Scientist: The binder covers a mostly helical surface on the Smr domain-containing protein from Mageeibacillus indolicus, where greasy side chains lie among lysines and arginines.

The target is: MRIITVNIKQTLPTVSKAMLILQGELSSARRLGVQVIKIVHGYGSTGNGGGIKKATHAFLMAAVKNGRIKGWCAGENFSSGTIDGQKLLRIYPELKKDSDYGRQNDGVSIVVLR

The starting minibinder is: MTREEIIEFVSEGTDSDPEDAEEVIDFAEDMILAGISAEELIELFKEQFSDPELREHGAFHAIALAENAGPVIEEAMRELAELLR

Predicted structure:
Amino acid sequence: MRIITVNIKQTLPTVSKAMLILQGELSSARRLGVQVIKIVHGYGSTGNGGGIKKATHAFLMAAVKNGRIKGWCAGENFSSGTIDGQKLLRIYPELKKDSDYGRQNDGVSIVVLR
Amino acid sequence: MTREEIIEFVSEGTDSDPEDAEEVIDFAEDMILAGISAEELIELFKEQFSDPELREHGAFHAIALAENAGPVIEEAMRELAELLR
């Protein structure tokens, strides 16, 4: 399983700039055949008050609806105890070994590209 | 315009591969559905065209090299917003 982690909050961007960074990382990940991407967006303890998280979630909801991604799960739900977590585990059971699995990490989102 | 016509308009207007144009249109569509207005999206792309660091990301890079990328993208975003209305 090819998995990468990208941090779209690292440079303390505006929400709009963070979404452009995300677009570029998604584009690169698809071209490299990456199967899972972990997006580090944060949750509101710094400058943007969670705006990057909110925008990322709205974008991912649209993307799954439009078939751009296979599925996604908020980090706080990334476990076998949630519907969204189980959906991801059915695709890649190896995700149980991920360092964020079961930790309720509010600052990340887990995305299955393919 | 249809979605396919908008993609073709961007590809031909910027002399870019249709796959790159489609990727930018896919991103824009998902952003509009997420609640970003066409006007905000046009401003977002204008900022991207003027920022060398942002211009190197993904499919946008191929389109940003075109001298007419700004006007082409503006028209495409307006057409896309009308299509999705």

Colleague: The structures and binding outcomes here all come from computation, not measurement.

Scientist: What does E23→W + F27→W do to the binder?

Colleague: Computed binding goes down sharply. In helix 2, E23 hydrogen-bonds to target S27 and pairs with R31, while F27 rests against target M19, Q23 and F59. With both tryptophans, the binder has no reliable placement.

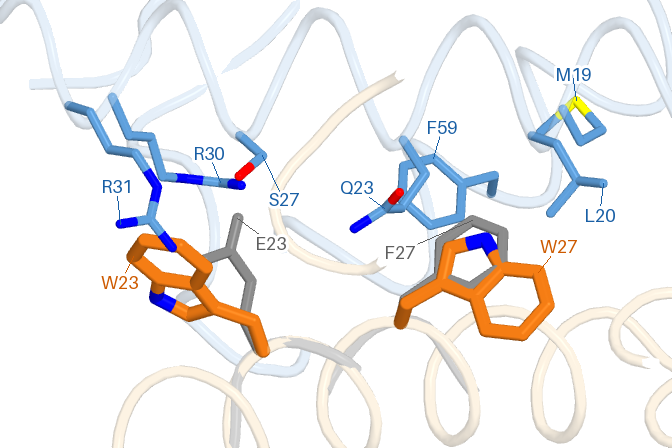
E23→W + F27→W overlaid on the earlier pose near target M19, S27, R31 and F59, with old side chains gray, new ones orange and target residues blue. Each close-up shows one of several predicted models, with close polar atoms joined by dashes; the text goes by what most predictions agree on, which may be fewer bonds.

Scientist: And F27→L?

Colleague: It is predicted to bind far more weakly, and its position is uncertain. Leucine is still greasy, but probably cannot cover target M19 and F59 as a flat ring does.

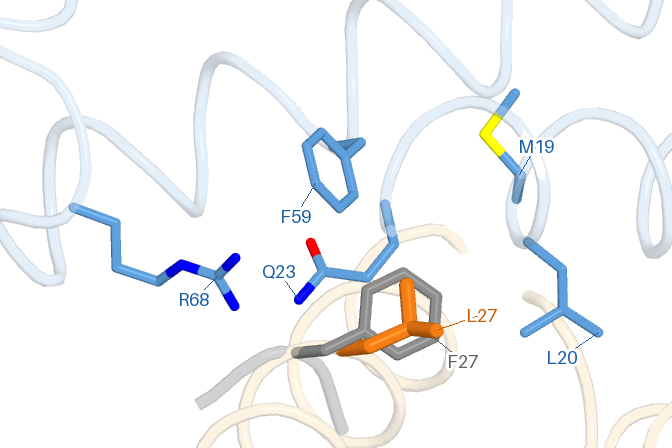
F27→L beside target M19, Q23 and F59.

Scientist: How about D26→N + L44→I?

Colleague: Computed binding is essentially unchanged. Asparagine trades the salt bridge to target R68 for a hydrogen bond, and isoleucine in helix 3 touches target S16 and L20 as leucine does. We keep the starting design.

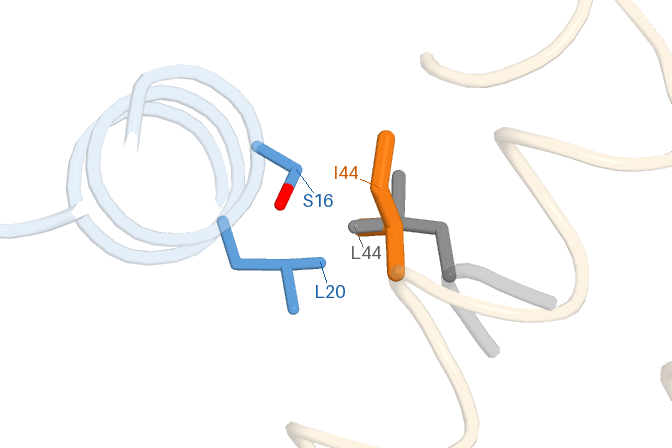
L44→I beside target S16 and L20.

Scientist: What about E23→S + F60→R?

Colleague: The predicted effect is negative, with no dependable pose. Serine cannot form E23's salt bridge to target R31, but the loop residue F60, which grazes target Q23, changes too, so either mutation could be responsible.

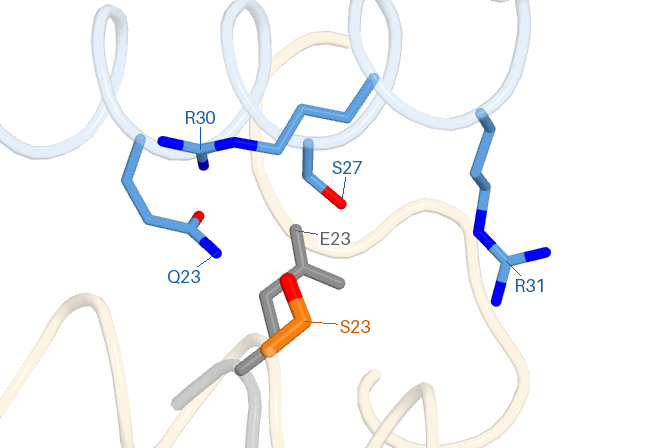
E23→S near target S27 and R31.

Scientist: Suppose we make F27→Y.

Colleague: That mutant is much less likely to bind, by the model, and finds no clear placement. The ring remains, so the added hydroxyl may crowd the site or sit unfavorably near greasy target M19 and F59.

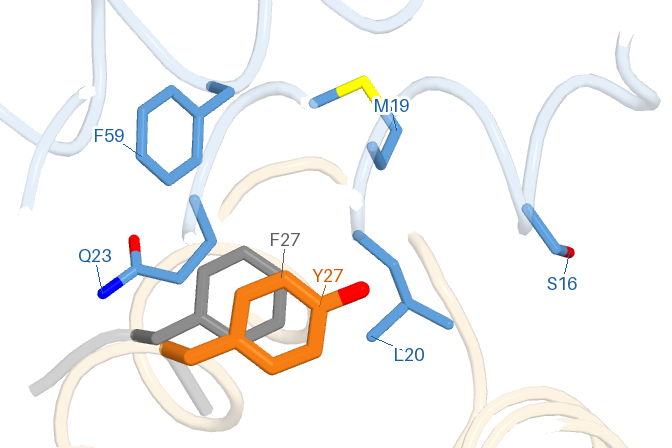
F27→Y beside target M19, Q23 and F59.

Scientist: And E23→W alone?

Colleague: It is expected to be a weaker binder, with an uncertain pose. Tryptophan lacks the carboxylate that engages target S27 and R31. The drop is smaller than with both tryptophans, suggesting F27→W carries its own cost.

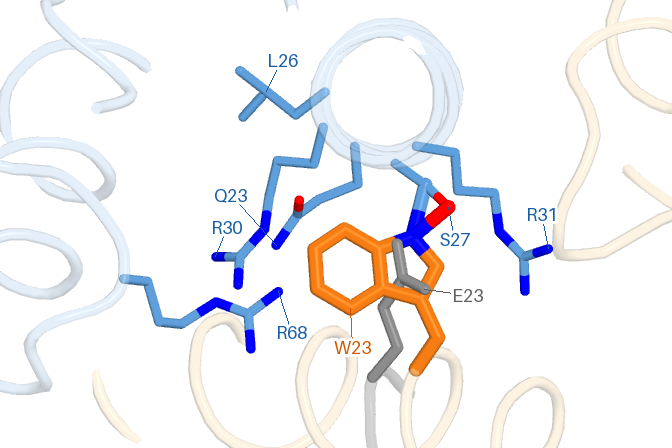
E23→W near target S27, R30 and R31.

Scientist: What happens with Q48→L + D51→Y?

Colleague: Computed binding falls. Q48 in helix 3 lies against target L20, and D51 in the following loop pairs with target K17. Losing that charge pair may matter, but the mutant's pose is unreliable and the mutations come together.

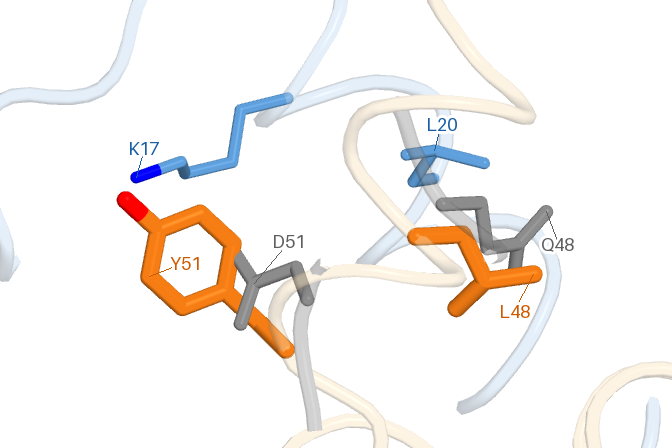
Q48→L + D51→Y beside target K17 and L20.

Scientist: And D26→L?

Colleague: This is predicted to bind more weakly, without a settled pose. Leucine offers target R68 neither aspartate's charge nor asparagine's hydrogen bond, so the position appears to need a polar partner for the arginine.

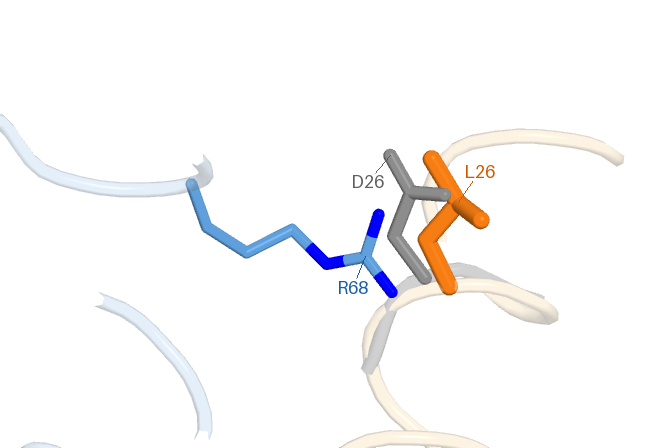
D26→L beside target R68.

Scientist: What about R3→S, in helix 1?

Colleague: The predicted effect is neutral, so it is not kept. Serine removes a positive charge near target R68 and makes no lasting contact. Binder E40 gains a hydrogen bond to target S16, while binder H57 and A59 lose hold of target G24 and S27.

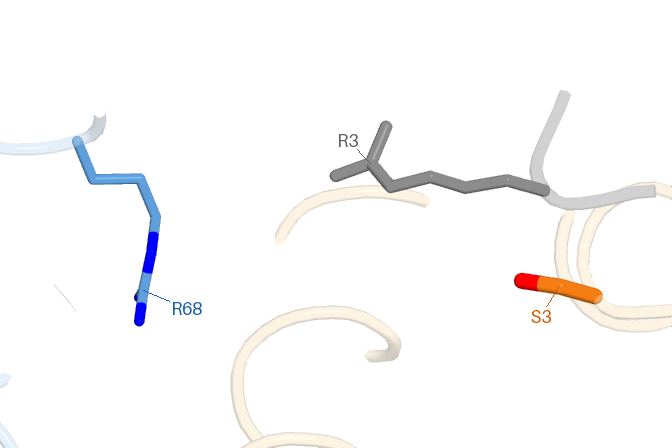
R3→S near target R68.

Scientist: How does L44→M fare?

Colleague: Computed binding goes up greatly, making this the best design so far. Methionine touches the same target residues, S16 and L20, so the contacts alone don't explain the gain. Its flexible, unbranched chain may fit more snugly. Binder F60 also settles against target Q23, while A59 loses its backbone hydrogen bond to target S27.

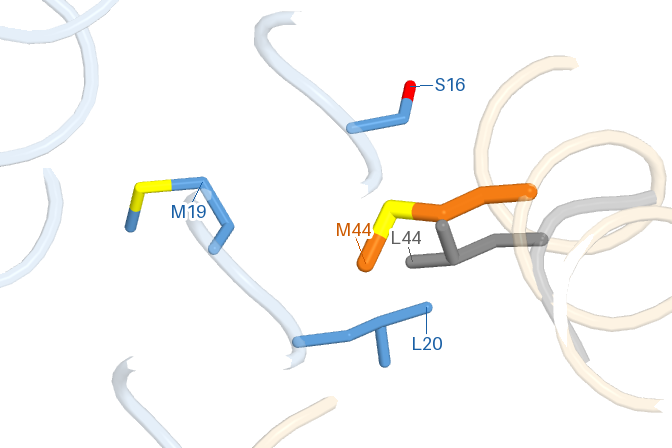
L44→M beside target S16, M19 and L20.

Scientist: Building on that, D30→E + M44→F?

Colleague: It is expected to be a far weaker binder, with no trustworthy placement. D30 nestles against target F59, A62 and A63, hydrogen-bonds to N66 and pairs with R68. Glutamate may be too long there, or phenylalanine too rigid against target S16 and L20.

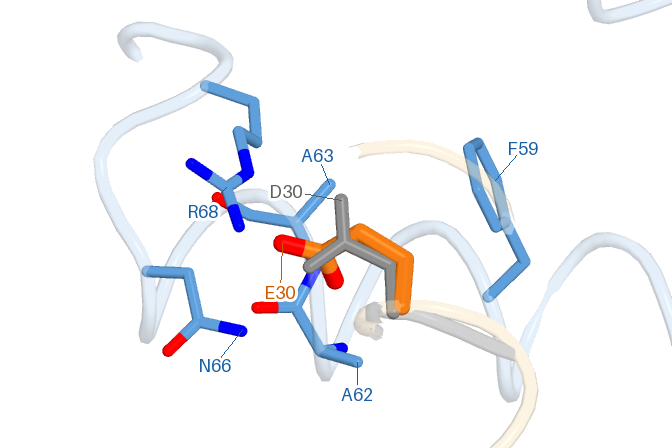
D30→E overlaid on the earlier pose near target F59, A62, A63, N66 and R68.

Scientist: And D20→L + E47→S?

Colleague: The predicted effect is positive, and both carry forward. Binder position 20 gives up its salt bridge to target R31, and position 47 goes from grazing target T14 to grazing target L20. The gain may arise at target K17, where binder D51 now packs and E53 adds a salt bridge.

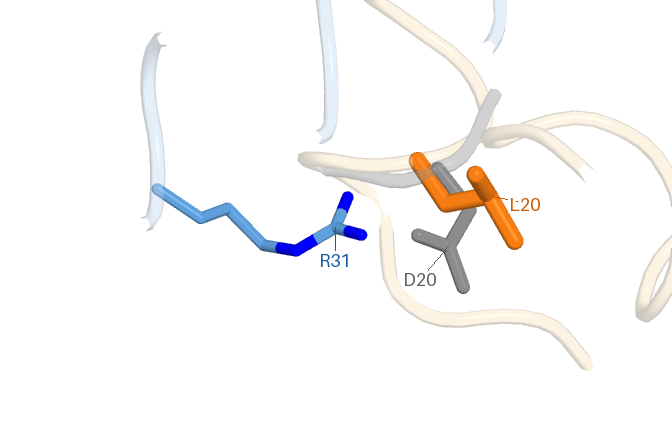
D20→L near target R31.

Scientist: What does L33→D + A59→K bring?

Colleague: The mutant is predicted to bind more tightly and becomes the best design so far. Position 33 swaps packing against target A62 and K65 for a hydrogen bond to N66. The loop lysine, with more reach than alanine, lies against target I21, and binder H61 replaces F60 at target Q23. Either mutation could deserve the credit.

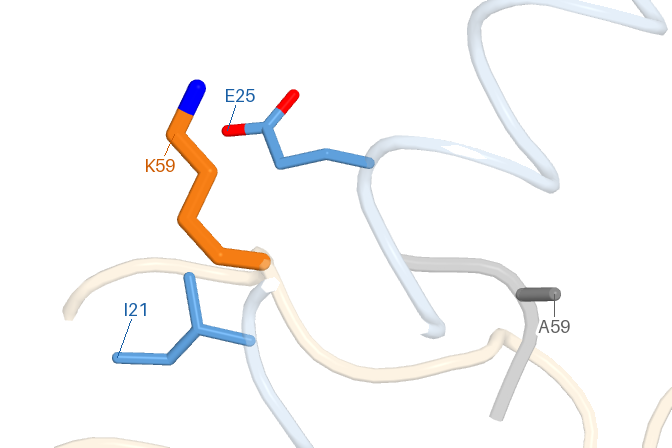
A59→K near target I21 and E25, with the old binder overlaid on the new pose.

Scientist: What about F60→Y?

Colleague: Computed binding goes down. In the best design so far, F60 rests on target K17, L20 and I21. Tyrosine lies against target Q23 instead, perhaps because its hydroxyl suits that greasy patch poorly.

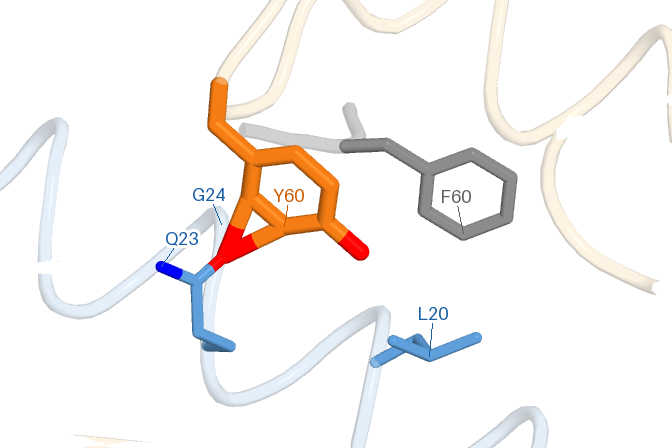
F60→Y near target L20, Q23 and G24, with the old binder overlaid on the new pose.

Scientist: And R3→K + H57→M?

Colleague: By the model, it is less likely to bind. Lysine keeps the positive charge near target R68. H57 in helix 4 has no persistent contact, whereas methionine reaches target I21, G24 and E25. Binder F60 newly touches target S28, hinting at a shifted loop.

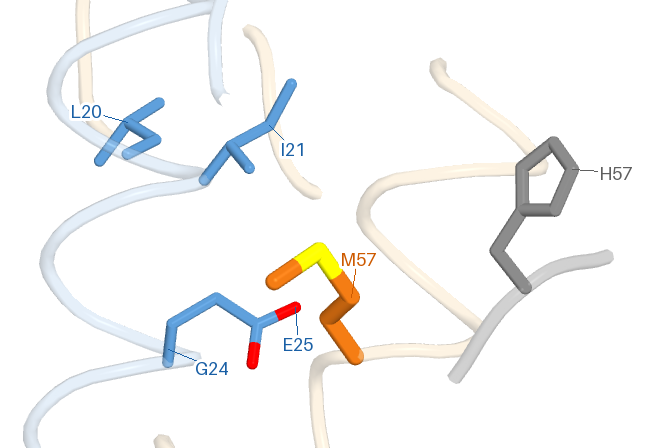
H57→M near target I21, G24 and E25, with the old binder overlaid on the new pose.

Scientist: How about L20→D + F60→Y in the binder?

Colleague: Its predicted effect is negative. Aspartate restores the salt bridge to target R31 and binder H57 reaches target I21, but tyrosine has no steady contact. The regained charge pair apparently cannot make up for losing phenylalanine's packing.

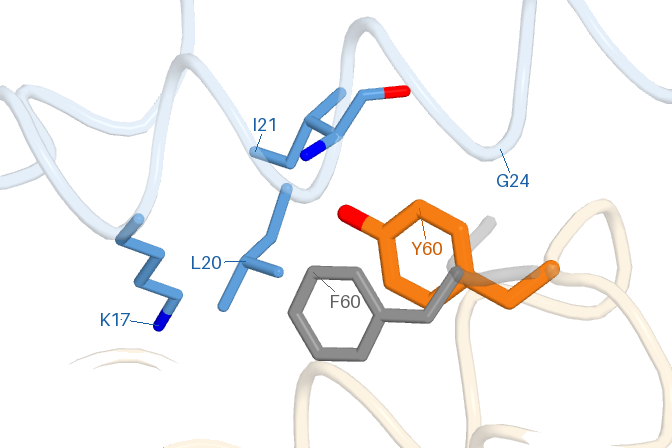
F60→Y near target K17, L20 and I21.

Scientist: And M31→L + F60→Y?

Colleague: Computed binding drops steeply. M31 spans target M19 and F59, while leucine reaches only F59. Tyrosine again moves to target Q23, binder Q48 leaves target L20, and binder H57 picks up target I21 and E25. The loss exceeds that of F60→Y alone, so leucine probably adds to it.

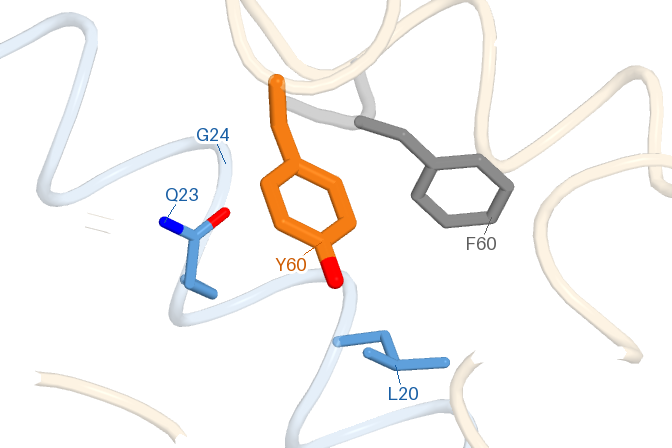
F60→Y near target L20, Q23 and G24, with the old binder overlaid on the new pose.

Scientist: What about H57→M by itself?

Colleague: It is expected to be a weaker binder. Methionine gains target I21, but binder Q48 loses target L20. The new contact may come at the expense of existing packing.

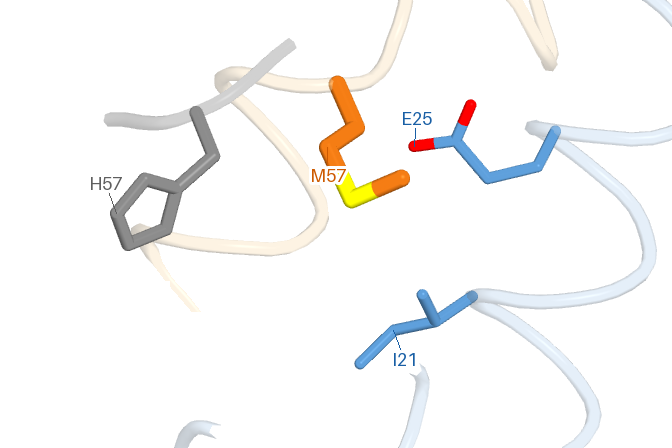
H57→M near target I21 and E25, with the old binder overlaid on the new pose.

Scientist: Which design is best overall?

Colleague: The one carrying D20→L + L33→D + L44→M + E47→S + A59→K. It is predicted to bind far more tightly than the start, with a confidently modelled interface.

Its sequence is: MTREEIIEFVSEGTDSDPELAEEVIDFAEDMIDAGISAEELIEMFKSQFSDPELREHGKFHAIALAENAGPVIEEAMRELAELLR

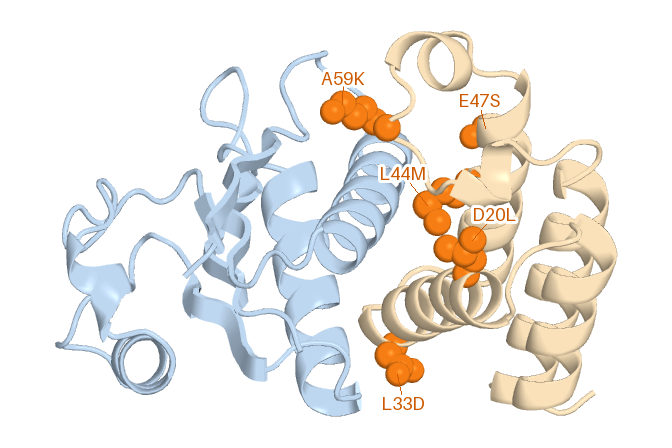
The final complex, with the target pale blue, the binder pale orange and side chains that differ from the start as orange spheres.

Scientist: So what does this target want from a binder?

Colleague: The predictions favor well-fitted greasy side chains in the middle: binder F27 and M31 on target M19 and F59, binder M44 on target S16 and L20, and binder F60 on target K17, L20 and I21.

Around them, they favor acidic or polar partners: binder E23 for target S27 and R31, binder D30 and a polar residue at 26 for target R68, and binder D51 and E53 for target K17. Binder D33 and K59 belong to the best design, though they are only assessed together.

They disfavor replacing the phenylalanine at binder position 27 or 60, even with tyrosine, as well as tryptophan at 23, leucine at 26 and methionine at 57. An added contact or a similar-looking side chain does not guarantee better predicted binding.